# Editing a minibinder against an archaeal rRNA-modifying enzyme

A loop tyrosine, contacted by both a strand and a helix of the starting binder, marked this site on the 16S rRNA aminocarboxypropyltransferase of Methanocaldococcus jannaschii. Every structure and outcome here was computed, and nothing was measured.

Target sequence: MITMPKLFIYHANQCNPKKCTSLKMAKMNKAILLKNPYKVPKNSLILNPYAEKALSPEDKEIVEKFGITALDCSWKEAELMFKKFKFKNQRSLPFLVACNPINYGKPCMLSTLEAFIAALYITNFKDEAWDLTSCFKWAETFIKVNYELLERYSNAKNSMEVVEIQQDFLRK

Starting binder: RREEILRVLKAFVAEAKRRGEALRIRERGFLFFYDPKSGDLVVASPRPEDYDLADELRERVEEEL

Backbone model:
Amino acid sequence: MITMPKLFIYHANQCNPKKCTSLKMAKMNKAILLKNPYKVPKNSLILNPYAEKALSPEDKEIVEKFGITALDCSWKEAELMFKKFKFKNQRSLPFLVACNPINYGKPCMLSTLEAFIAALYITNFKDEAWDLTSCFKWAETFIKVNYELLERYSNAKNSMEVVEIQQDFLRK
Amino acid sequence: RREEILRVLKAFVAEAKRRGEALRIRERGFLFFYDPKSGDLVVASPRPEDYDLADELRERVEEEL
Repeated sequence: MITMPKLFIYHANQCNPKKCTSLKMAKMNKAILLKNPYKVPKNSLILNPYAEKALSPEDKEIVEKFGITALDCSWKEAELMFKKFKFKNQRSLPFLVACNPINYGKPCMLSTLEAFIAALYITNFKDEAWDLTSCFKWAETFIKVNYELLERYSNAKNSMEVVEIQQDFLRK
Repeated sequence: RREEILRVLKAFVAEAKRRGEALRIRERGFLFFYDPKSGDLVVASPRPEDYDLADELRERVEEEL
């Protein structure tokens, strides 16, 4: 039996059901939707774009044991949550190119779905990352566009090496 | 600058079509990706000042596909 890491979404905002990746993931039973901020698993790996530590393969045990949480809310709301709650395992995602229709081709503007795909891929739950692409037809393209980076990040030893890979890629 | 990058992008797309497989490359500060099977074309830049140019380049090449 293969154990899939649990995926949690703190979802505080209304969104268009046809385009909202958080609601689609929940409807397809790919993620657990949370509306109460106190229910966010505090030991889970929390995706925070401002975290000092980049996500790396070292985080595999945290992801496997405690899951991954994304905050699908306005940045103002996310900032307040980070000030109010002391989440132990905050990580930023390294440079990746978005493929969702709203932010197509823009770095660091990943949808919630893309963020989970990246996090699973980098922590070496690659089959689980590919499984998530079933939620939207454009999601396979996200892995394909970022394939070189995702493979290099997933083979990194630690967060420092992930940052080095990012810098090496951007330097050209 | 714009026309040089467009020329390079067109050559990249032609090569992917010739090979019949998805290609990706970093060129002149942009990331190019093209998959001839799906028709997906990506032109991306890490620099916000180049986002409009990236969109323009992609749109101009897509008009020819």

The 65-residue binder laid three strands across the site, from that tyrosine, target Tyr104, to target Lys144 and Phe169. Each step edited the incumbent, the best binder so far.

## Arg26 to Ile, Ala44 to Gln, Arg58 to Asn

Editing Arg26 to Ile, Ala44 to Gln and Arg58 to Asn was predicted to destabilize the complex greatly. Arg26 had rested against target Phe169 and Lys172, Ala44 against target Val97 and Gly105, and Arg58 against target Tyr104. Glutamine may have crowded alanine's niche, but the variant could not be placed reliably.

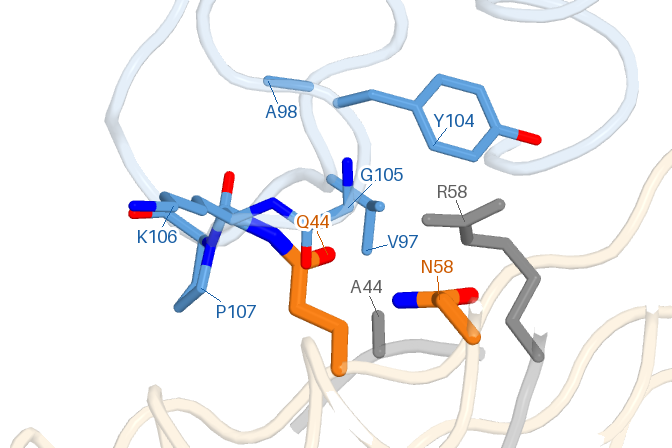
Binder Ala44 to Gln and Arg58 to Asn (old side chains gray, new orange), with target Val97, Tyr104 and Gly105 (blue). In every panel, a dashed line is a polar contact in that particular model; only those that persist from model to model count as bonds in the text.

## Leu31 to Ile, Pro46 to Leu, Arg58 to Trp

With Leu31 to Ile, Pro46 to Leu and Arg58 to Trp, the design underperformed in silico. Leu31 had touched target Phe169, Pro46 target Phe95 and Leu170, and Arg58 target Tyr104. Hydrophobic replacements were not enough, and the model was too uncertain to show why.

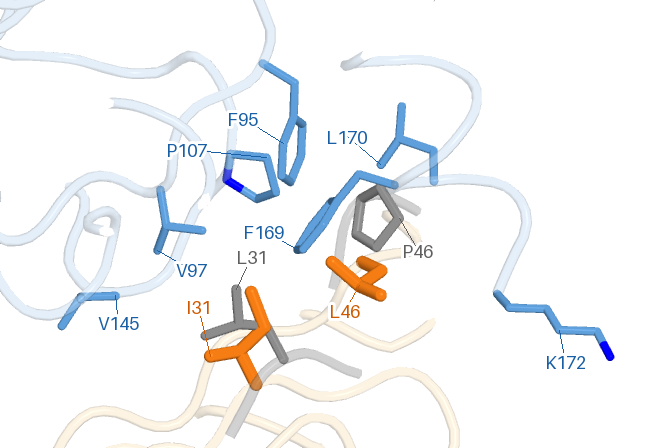
Binder Pro46 to Leu and Leu31 to Ile, with target Phe95, Phe169 and Leu170.

## Arg26 to Lys, Ser45 to Gly, Pro46 to Phe

The predicted effect of Arg26 to Lys, Ser45 to Gly and Pro46 to Phe was strongly positive, giving a new incumbent. Phe46 kept proline's partners and added target Phe169, plausibly filling a hydrophobic patch. Lys26 hydrogen-bonded to the backbone of target Phe169 and avoided arginine's close approach to the positively charged target Lys172. Gly45, like serine, only grazed the target. No single edit could be credited.

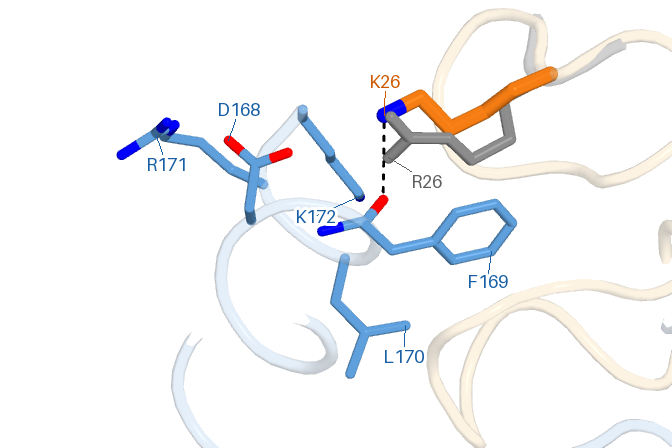
Binder Arg26 to Lys, with target Phe169 and Lys172.

## Lys26 to Tyr, Asp40 to Tyr, Phe46 to Val

Combining Lys26 to Tyr, Asp40 to Tyr and Phe46 to Val underperformed badly in silico. No dependable pose emerged, but valine probably covered less of the hydrophobic patch, and the tyrosines may have disrupted hydrogen bonds to target Phe169 and Thr141.

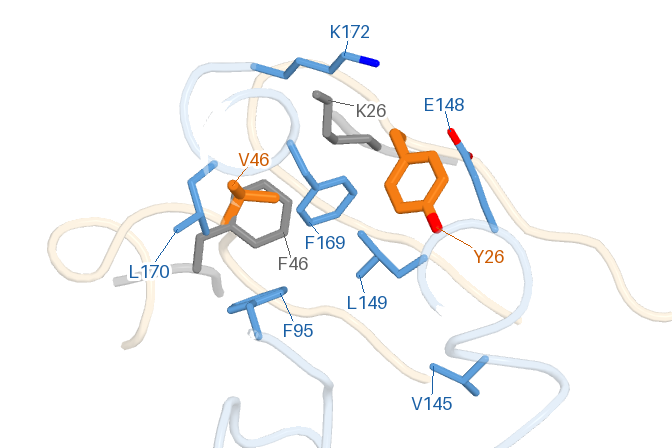
Binder Phe46 to Val and Lys26 to Tyr, with target Phe95, Phe169 and Leu170.

## Arg24 to Val, Lys26 to Tyr, Asp40 to Gln

Arg24 to Val, Lys26 to Tyr and Asp40 to Gln together had a large negative predicted effect. Arg24 had hydrogen-bonded to the backbone of target Lys144 and leaned on target Tyr147. Valine's short, nonpolar side chain could not supply that bond, though the new contacts were unresolved.

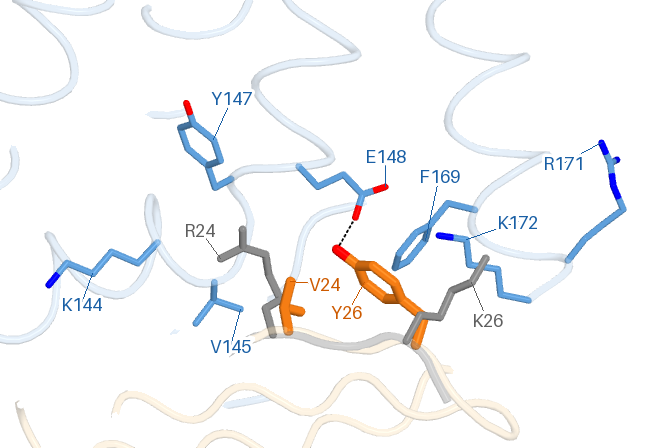
Binder Lys26 to Tyr and Arg24 to Val, with target Lys144, Tyr147 and Phe169.

## Tyr51 to Trp

Tyr51 to Trp was predicted to stabilize the complex and was carried forward. Both rings reached from the binder's second helix to target Lys106 and Pro107, so the contacts alone did not explain the gain.

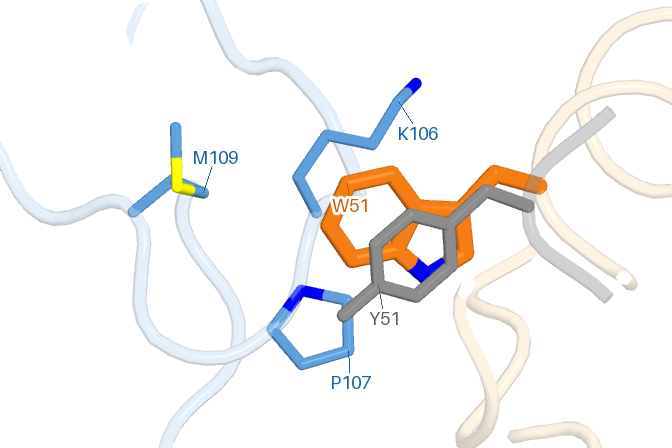
Binder Tyr51 to Trp, with target Lys106 and Pro107.

## Ile25 to Glu

Ile25 to Glu underperformed the incumbent in silico. Neither residue steadily touched the target, but binder Ala44 lost contact with target Gly105. Replacing a strand-favoring hydrophobic residue with a charge may have unsettled the sheet.

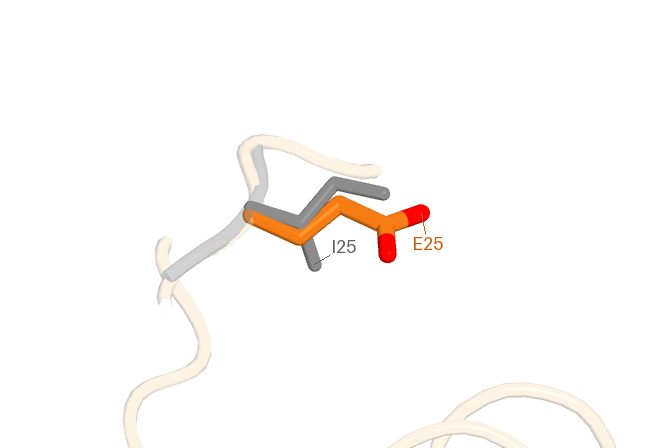
Binder Ile25 to Glu, with no target residue nearby.

## Arg24 to Lys, Asp40 to Asn, Phe46 to Ile

Severe destabilization was predicted for Arg24 to Lys, Asp40 to Asn and Phe46 to Ile. Lys24 hydrogen-bonded to the target backbone at Val145 instead of Lys144, while Asn40 kept the bond to target Thr141 without the packing. Ile46 largely withdrew from the hydrophobic patch, a plausible cost, although binder Leu31 gained contact with target Phe169. Binder Asp55 also lost its salt bridge to target Lys106.

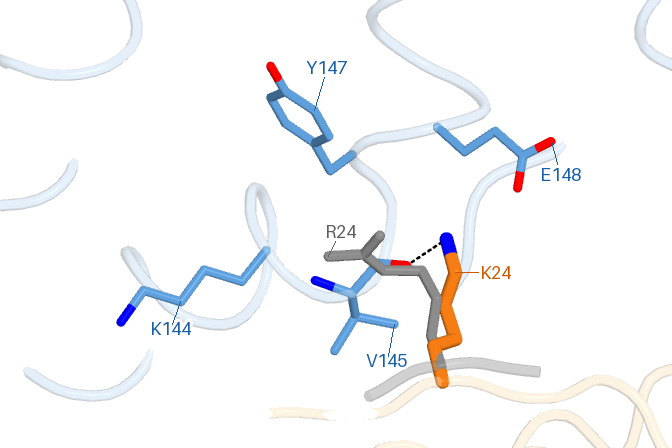
Binder Arg24 to Lys, with target Lys144 and Val145.

## Glu62 to Ala

For Glu62 to Ala, the predicted effect was negative. This second-helix position made no lasting target contact either way. Binder Arg24 gained bonds to target Val145 and Glu148, and binder Asp40 stopped packing against target Thr141, leaving the cause unclear.

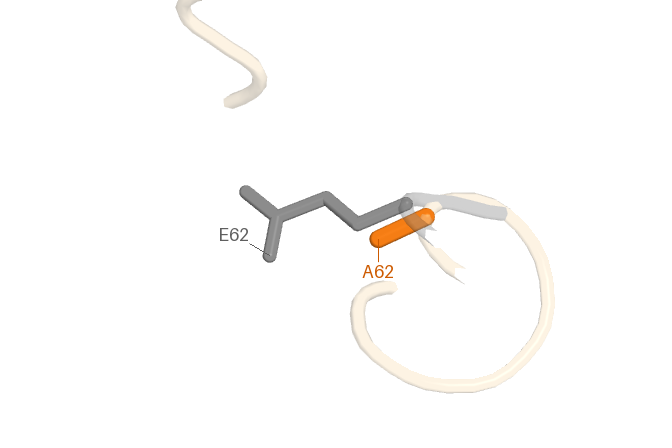
Binder Glu62 to Ala, with no target residue nearby.

## Ala14 to Glu, Asp40 to Ala, Trp51 to Gln

The variant with Ala14 to Glu, Asp40 to Ala and Trp51 to Gln outperformed in silico and became the incumbent. Position 14, in the first helix, stayed off the interface. Ala40 gave up the hydrogen bond to target Thr141, and Gln51 merely brushed the loop where tryptophan had rested. These thinner contacts did not account for the improvement.

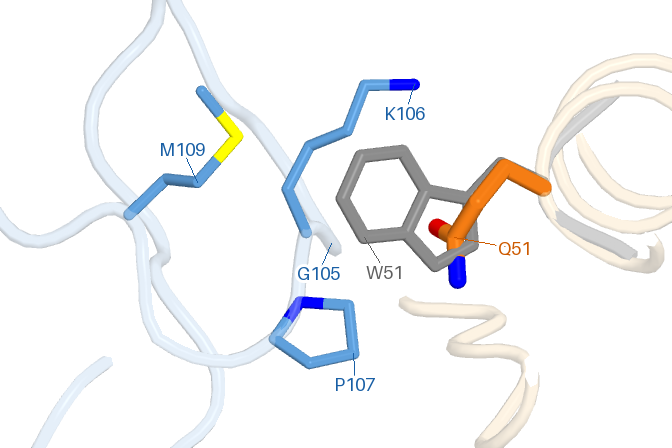
Binder Trp51 to Gln, with target Gly105, Lys106 and Pro107.

## Glu27 to His, Tyr34 to Phe, Asp55 to Glu

Glu27 to His, Tyr34 to Phe and Asp55 to Glu were together about neutral in silico, so the incumbent stayed. Neither strand position, 27 or 34, engaged the target steadily. The longer Glu55 lost the salt bridge to target Lys106, suggesting that this pairing was dispensable or its loss offset.

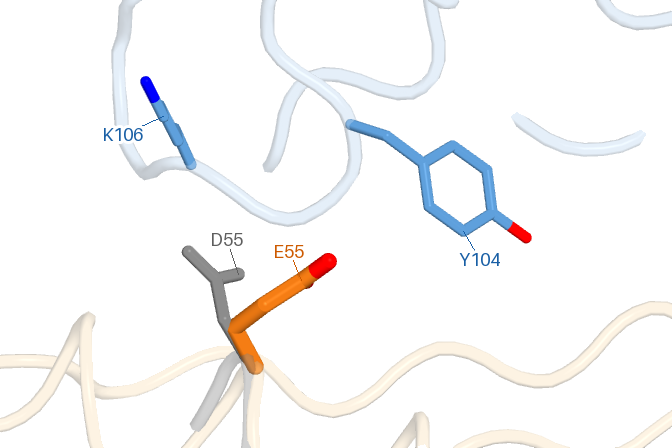
Binder Asp55 to Glu, with target Tyr104 and Lys106.

## Lys26 to Gln, Leu41 to Lys, Val42 to Met

Editing Lys26 to Gln, Leu41 to Lys and Val42 to Met had a strongly negative predicted effect. Gln26 preserved lysine's contacts, and Lys41 kept the backbone hydrogen bond to target Tyr104. Met42 spread beyond target Tyr104 and Val145 to target Val97, Cys99 and Gly105. Its bulk may have shifted the binder: despite new bonds to target Glu148 and Lys172, binder Arg24, Asp55 and Arg58 lost their links to target Lys144, Lys106 and Tyr104, respectively.

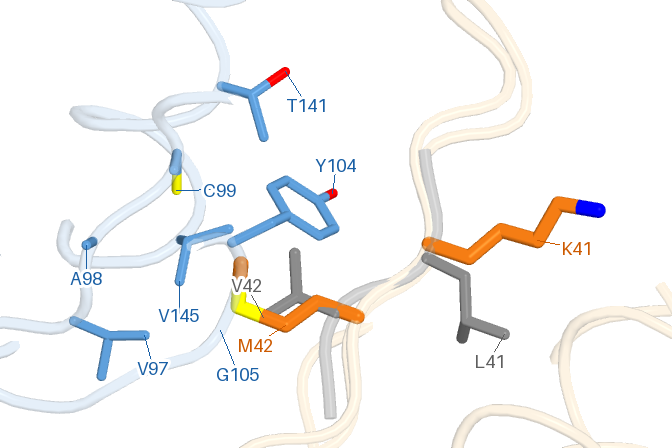
Binder Val42 to Met and Leu41 to Lys, with target Val97, Cys99 and Tyr104.

## Leu31 to Tyr, Ala40 to Thr, Gly45 to Trp

A design carrying Leu31 to Tyr, Ala40 to Thr and Gly45 to Trp underperformed by a wide margin in silico. All three positions had only skimmed the target, as Thr40 still did. Tyr31 now hydrogen-bonded to the backbone of target Val145 and met target Phe169, while Trp45 lay against target Lys106 and Pro107. The rings may have displaced the sheet, since binder Asp35 lost its salt bridge to target Lys144, Leu41 its bond to target Tyr104, and Val42 its contact with target Val145.

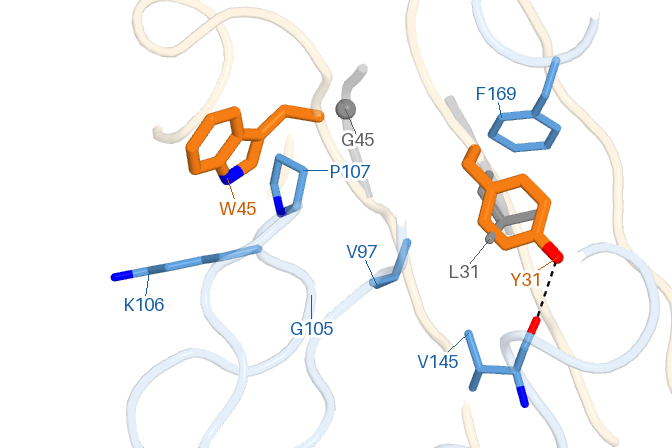
Binder Leu31 to Tyr and Gly45 to Trp, with target Pro107, Val145 and Phe169.

## Asp35 to Tyr, Gly45 to Trp, Arg58 to Ser

Asp35 to Tyr, Gly45 to Trp and Arg58 to Ser were jointly predicted to destabilize the complex sharply. The step removed the charge paired with target Lys144, added bulk near target Pro107 and shortened a side chain lying against target Tyr104. Without a trustworthy pose, each remained only a possible cause.

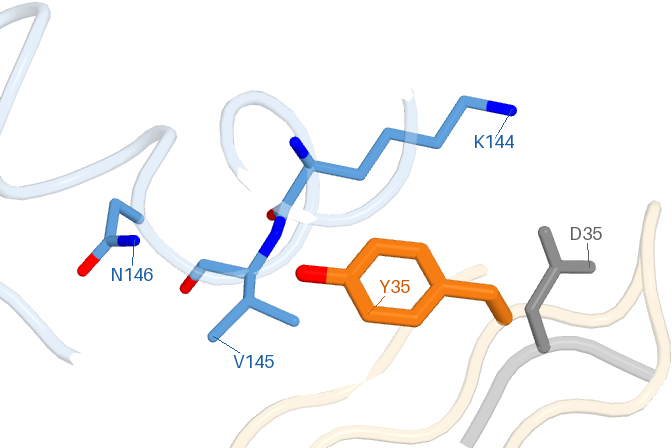
Binder Asp35 to Tyr, with target Lys144 and Val145.

## The resulting design

The best design combined Ala14 to Glu, Arg26 to Lys, Asp40 to Ala, Ser45 to Gly, Pro46 to Phe and Tyr51 to Gln. It far outperformed the start in silico, with a moderately confident predicted interface.

Final binder: RREEILRVLKAFVEEAKRRGEALRIKERGFLFFYDPKSGALVVAGFRPEDQDLADELRERVEEEL

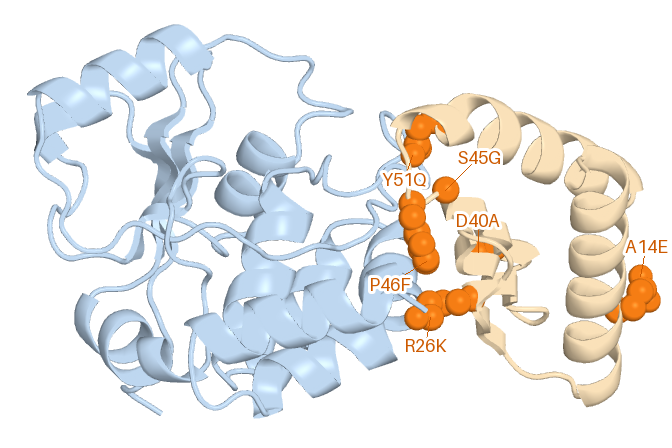
The final complex, target pale blue and binder pale orange, with side chains that differ from the start as orange spheres.

## What this target wants

The predictions favored phenylalanine at binder position 46, against target Phe95, Phe169 and Leu170, and long hydrogen-bond donors at 24 and 26 to reach the target backbone. The best models flanked target Tyr104 with binder Val42, Arg58 and the Leu41 backbone, and met target Lys144 with binder Phe33's ring and Asp35's negative charge.

They also favored compact residues at binder positions 42, 44 and 45, and disfavored added bulk there or smaller side chains at 46, although this evidence came from combined edits. Single edits argued for keeping binder Ile25 and Glu62, even though neither steadily touched the target.